Target, an Aeromonas glutathione S-transferase C-terminal domain-containing protein: MKVYELRRAPNARRVRMFLAEKGIEMEYQQVDLGAGENLAPATIEMWSRFIEFNLWLPTGMAFRHITGFYKDRERVFPEWGEECKQQAQIWFDKLDARLAEVPYIAGERFTIADILALCTIDFGKVVGLRITPEQLHLQDWHDRVSARSSAQA

Starting 66-residue minibinder: SMKEELLGQLEEVRQQAENGEVDKYQAQQMILAIVAEATWKLDDADFDEVFPAGFALIDEIFRKYP

The binder met the target with its second and third helices. From helix 2, Q28 hydrogen-bonded to the target loop spanning F69 to R73, L32 lay against target P10, F63, F69 and F123, and A36, T39 and W40 gathered around target D122 and F123. From helix 3, F47 and F51 covered target V126, F55 and I58 met target F69, and D44, D48 and D59 paired with basic side chains. All structures and changes in binding described here were computed, and none was checked by experiment. Each variant was compared with the incumbent, the best design up to that point.

Swapping W to Y at position 40, in helix 2, was predicted to stabilize the complex. Tyrosine preserved the packing against target R13, D122 and Q152 and added hydrogen bonds to R16 and the A153 backbone, plausibly suiting this polar patch. The variant became the incumbent.

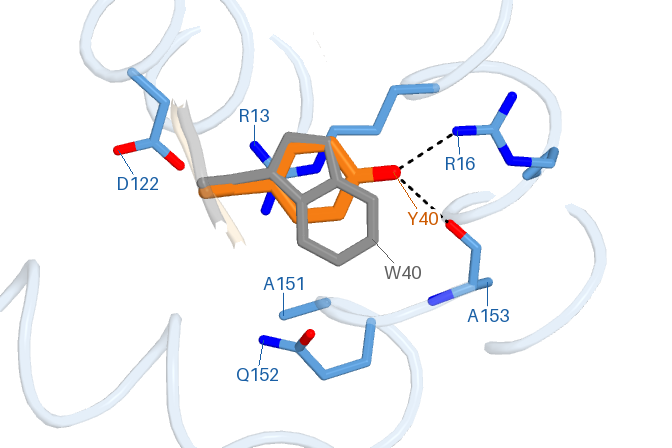
W to Y at position 40 near target R13, R16, D122 and A153, with the old side chain gray, the new one orange and target residues blue. Throughout, dashed lines are the polar contacts of just the one model drawn; the text goes by what most predictions agree on, which may be fewer bonds.

Q to E at position 29 with T to S at position 39, both in helix 2, was also predicted to be stabilizing. E29 gained a hydrogen bond to target Y70. S39 gave up threonine's packing on target D122 and F123 but kept its backbone bond to K125. Both swaps were carried forward, their contributions unresolved.

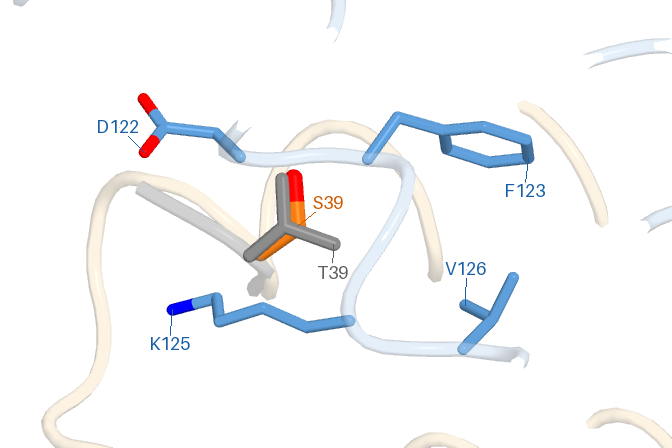
T to S at position 39 beside target D122, F123 and K125.

Y to M at position 40 with K to G at position 41 was predicted to destabilize the complex greatly. M40 retained only the contact with target R13, losing tyrosine's hydrogen bonds. K41 had only grazed target Q152, but glycine may have weakened the helix.

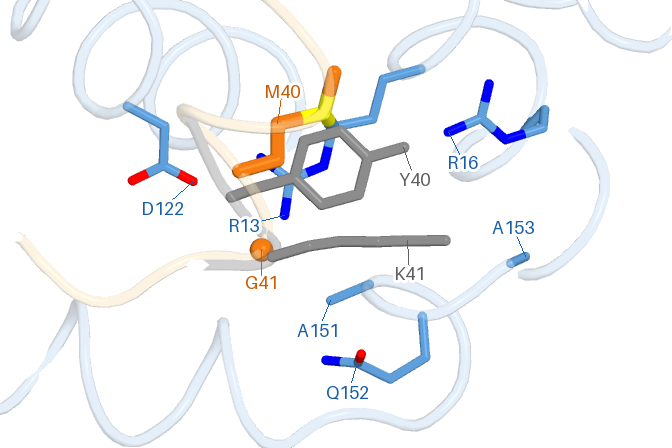
Y to M at position 40 and K to G at position 41 near target R13, D122 and Q152.

For E to W at position 29, a large destabilization was predicted. The indole lay against target F69 and Y70, but the Y70 hydrogen bond vanished, as did binder Q28's bond to target D72. Bulk here may have disturbed the neighboring contacts.

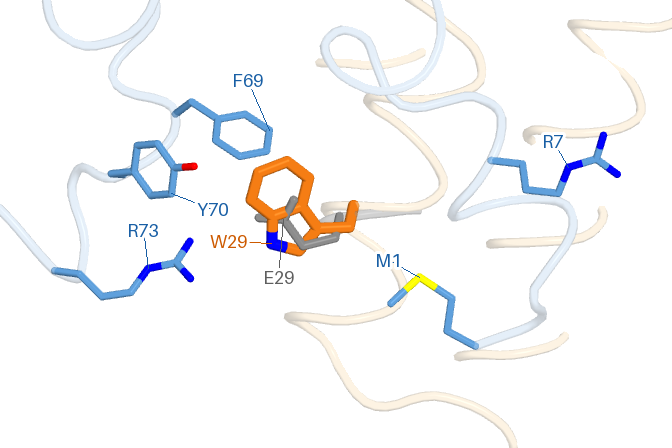
E to W at position 29 beside target F69 and Y70.

Q to M at position 26, in helix 2, was predicted to destabilize the complex. Glutamine had made no lasting contact, whereas methionine reached target M1, so the contacts did not explain the loss.

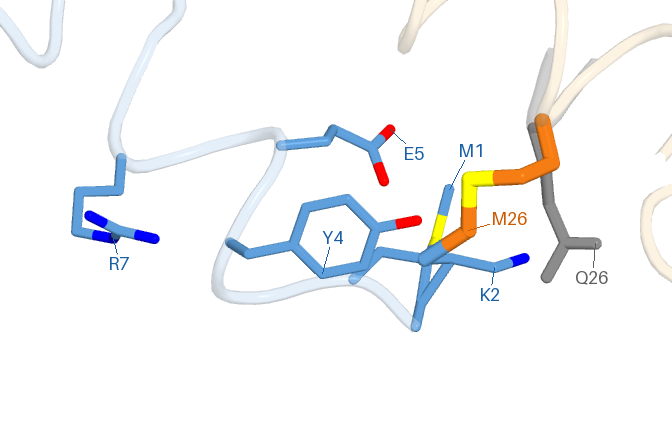
Q to M at position 26 near target M1.

A to D at position 36 with Y to E at position 40 was predicted to be strongly destabilizing. No reliable binding arrangement emerged. A36 had rested against target A9, P10 and F123, and Y40 against D122, so the new carboxylates may have faced nonpolar surface and a like charge, respectively.

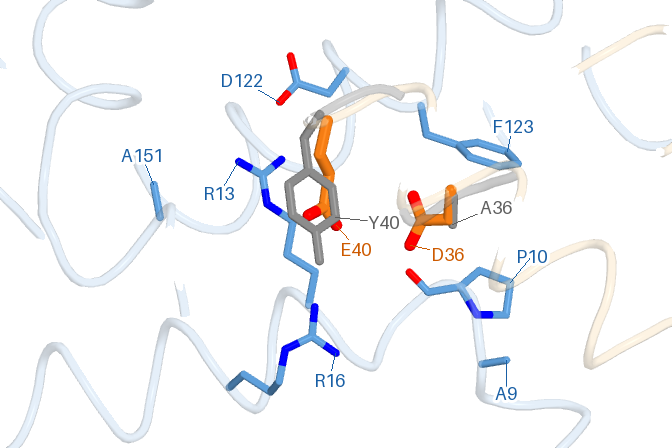
A to D at position 36 and Y to E at position 40 near target P10, D122 and F123.

Combining E to Y at position 29 with D to Y at position 44, in helix 3, likewise gave a large predicted destabilization. The binder could not be placed with confidence. The swaps removed a hydrogen-bond partner for target Y70 and the charge that paired with K125 and R130, and either could have mattered.

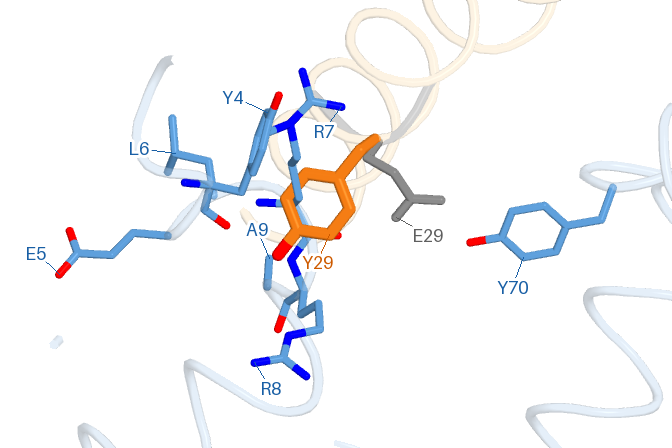
E to Y at position 29 near target R7 and Y70, with the variant overlaid on the earlier pose.

A to S at position 36 with F to N at position 51, in helix 3, was predicted to stabilize the complex. S36 kept only the contact with target F123, while N51 still packed on target V126 and added a hydrogen bond to its backbone. Binder S39 gained a bond to the target D122 backbone and binder Y25 one to D72, although E29 lost its bond to Y70. Better pairing of backbone polar groups may have helped. Both swaps entered the incumbent.

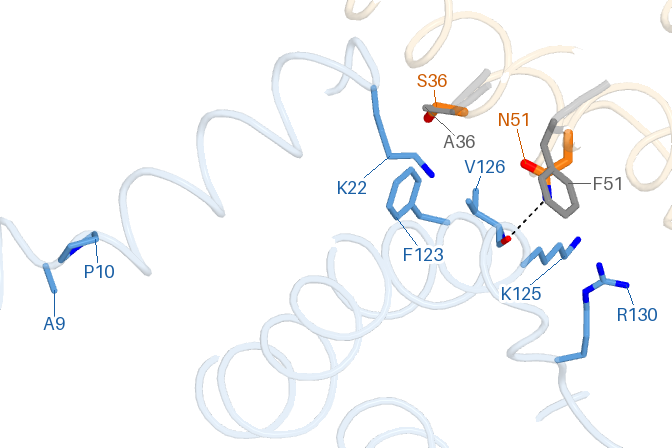
A to S at position 36 and F to N at position 51 near target F123 and V126.

S to R at position 39 with F to Y at position 55, in helix 3, was predicted to destabilize the complex severely. The placement became uncertain. Arginine may not have fitted where serine approached the target backbone, and tyrosine added a hydroxyl where F55 had nestled against target F63, T67 and V126.

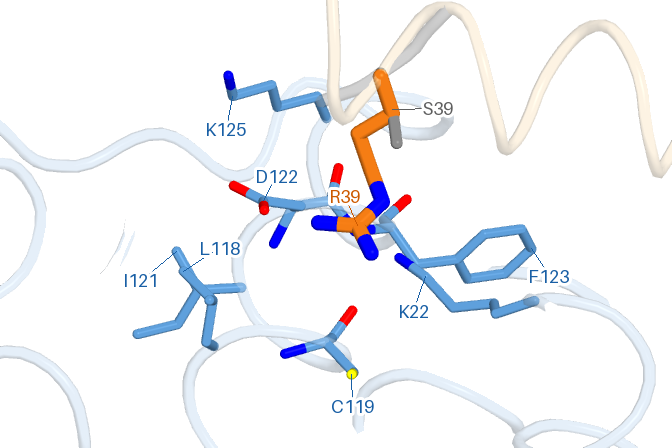
S to R at position 39 near target D122 and K125, with the variant overlaid on the earlier pose.

Destabilization was predicted for D to T at position 48, in helix 3, with F to N at position 55. T48 lost the salt bridge to target R130, and N55 only brushed target T67 and F69, so charge pairing and nonpolar packing suffered together.

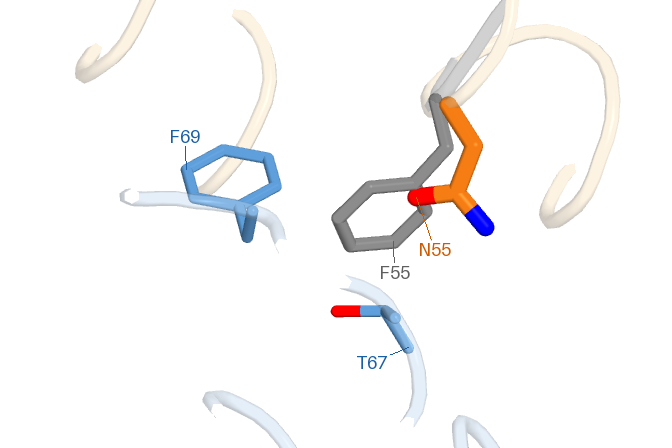
F to N at position 55 near target T67 and F69, with the old binder overlaid on the new pose.

Q to L at position 28 with S to D at position 36 was predicted to destabilize the complex. Leucine still touched target F69 but could not hydrogen-bond to its backbone or to R73, and D36 set a charge against target F123. The binder shifted, losing the salt bridge from its D59 to target K71.

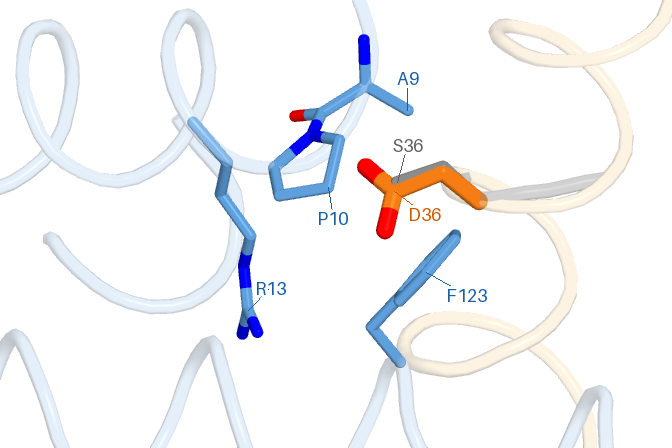
S to D at position 36 near target P10 and F123, with the old binder overlaid on the new pose.

S to F at position 36 with F to L at position 47, in helix 3, produced a large predicted destabilization. F36 reached target A9, P10 and R13 as well as F123, perhaps crowding the interface, while L47 lost contact with target V126.

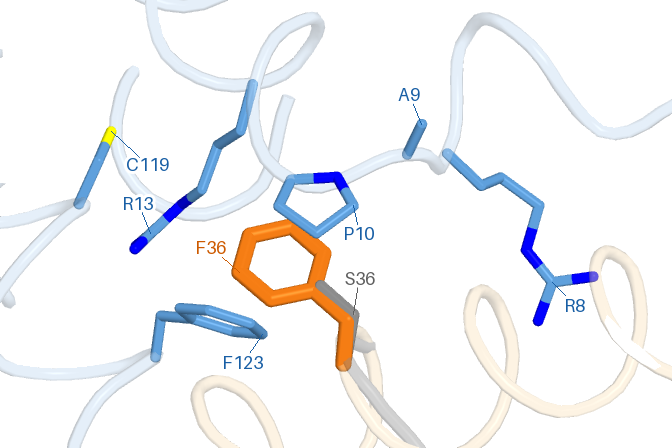
S to F at position 36 near target A9, P10, R13 and F123, with the old binder overlaid on the new pose.

Alone, F to L at position 47 was predicted to destabilize the complex, though less severely. Leucine again touched target K125 but not V126, and binder D44 lost its salt bridge to K125. The ring apparently spanned this surface better, and the milder loss suggested that F36 had carried its own cost.

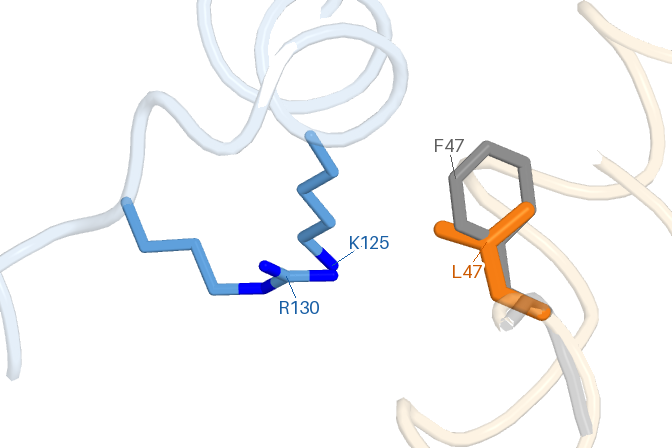
F to L at position 47 near target K125 and R130, with the old binder overlaid on the new pose.

Y to F at position 25 with L to E at position 32, both in helix 2, was predicted to be highly destabilizing. F25 could not hydrogen-bond to target D72. E32 bonded to target Y70 but left F123, and its charge probably sat poorly against F63 and F69.

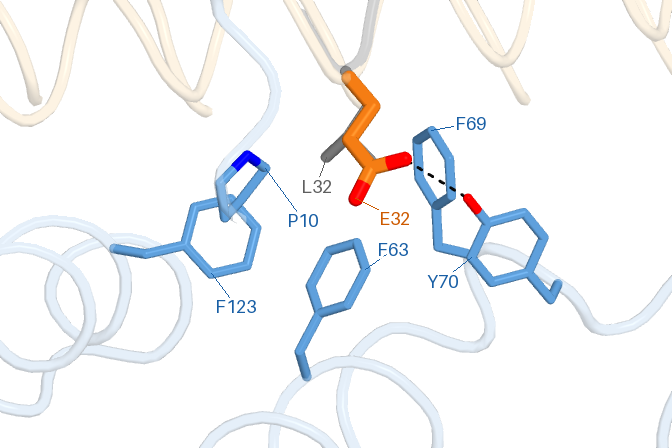
L to E at position 32 among target F63, F69, Y70 and F123, with the old binder overlaid on the new pose.

A large destabilization was also predicted for F to N at position 47 with N to L at position 51. N47 no longer held onto the target, and L51 touched target V126 without the backbone hydrogen bond. Exchanging the polar and nonpolar roles of these positions seemed to suit neither.

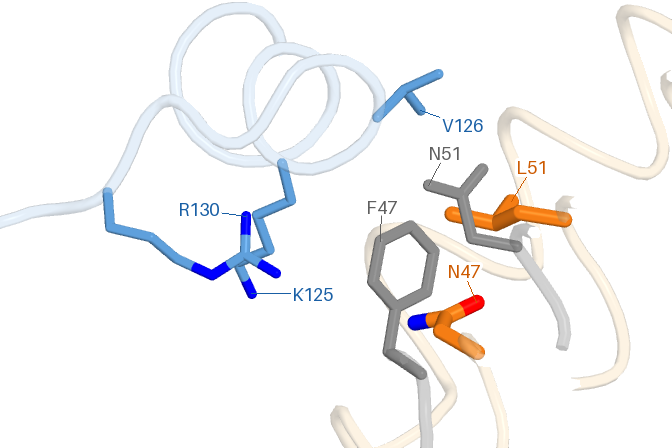
F to N at position 47 and N to L at position 51 near target K125, V126 and R130.

Reverting E to Q at position 29 left predicted stability essentially unchanged, and E29 was retained. Either residue only skimmed target F69 and Y70, so the charge appeared dispensable in this incumbent.

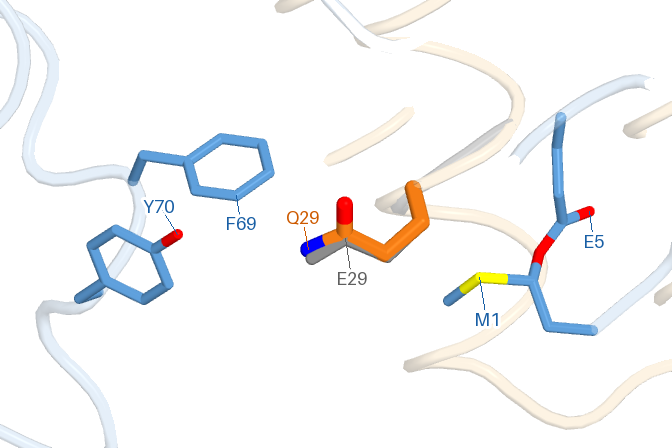
E to Q at position 29 near target F69 and Y70, with the old binder overlaid on the new pose.

Y to F at position 40 was predicted to neither stabilize nor destabilize the complex appreciably, and Y40 stayed. By now tyrosine merely rested on target D122, without its earlier hydrogen bonds, while phenylalanine contacted R13, D122 and Q152. The ring alone seemed sufficient here.

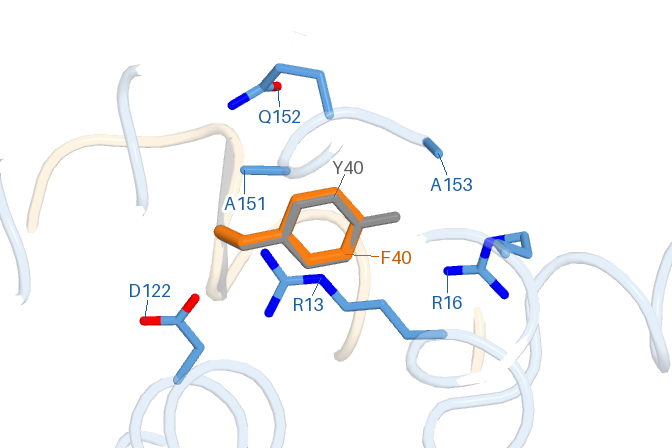
Y to F at position 40 near target R13, D122 and Q152, with the old binder overlaid on the new pose.

S to Y at position 39 with F to N at position 55 was predicted to destabilize the complex greatly. No dependable pose was found. N55 had appeared earlier without that failure, which suggested, without proving, that tyrosine was too large beside the target D122 backbone.

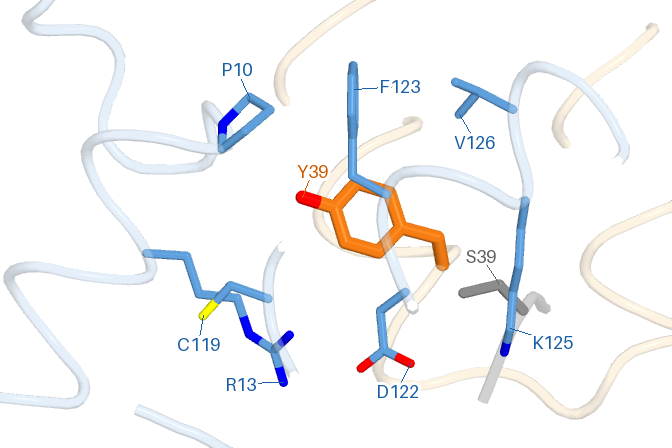
S to Y at position 39 near target D122, F123 and K125.

F to Q at position 55 was predicted to destabilize the complex. Glutamine kept contact with target T67 but lost F63 and V126, consistent with a need for a nonpolar ring at this spot.

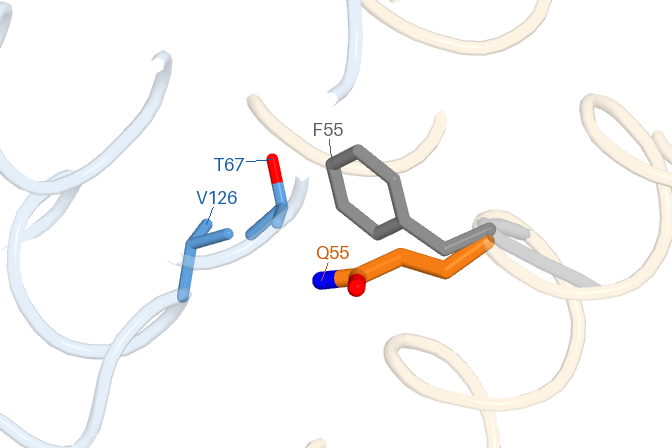
F to Q at position 55 near target T67 and V126, with the old binder overlaid on the new pose.

The best design carried E29, S36, S39, Y40 and N51. It had a confidently modelled interface and was predicted to form a far more stable complex than the starting binder.

Final sequence: SMKEELLGQLEEVRQQAENGEVDKYQAQEMILAIVSEASYKLDDADFDEVNPAGFALIDEIFRKYP

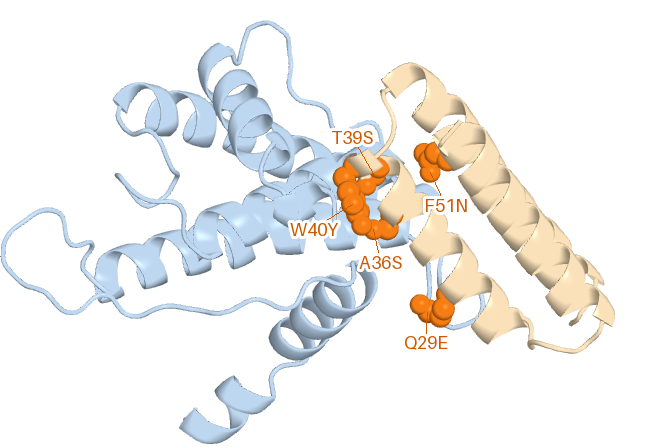
The final complex, with the target pale blue, the binder pale orange and side chains differing from the start as orange spheres.

For this target, the predictions favored a nonpolar center with polar edges. Binder L32, F47, F55 and I58 covered target F63, F69, F123 and V126, and single swaps supported keeping phenylalanine at 47 and 55. Small residues were favored at 36 and 39, and tyrosine or phenylalanine at 40. The preferred design also had N51 bonded to the target V126 backbone, Y25 and Q28 bonded to the target F69 to R73 loop, and aspartates at 44, 48 and 59 facing target K125, R130 and K71. Position 29 accepted glutamate or glutamine.

The predictions disfavored tryptophan at 29, methionine at 26, leucine at 47 and glutamine at 55. On the weaker evidence of paired swaps, they also argued against bulk at 36 or 39, acidic residues at 32 or 36, losing the ring at 40, and removing the aspartates at 44 or 48.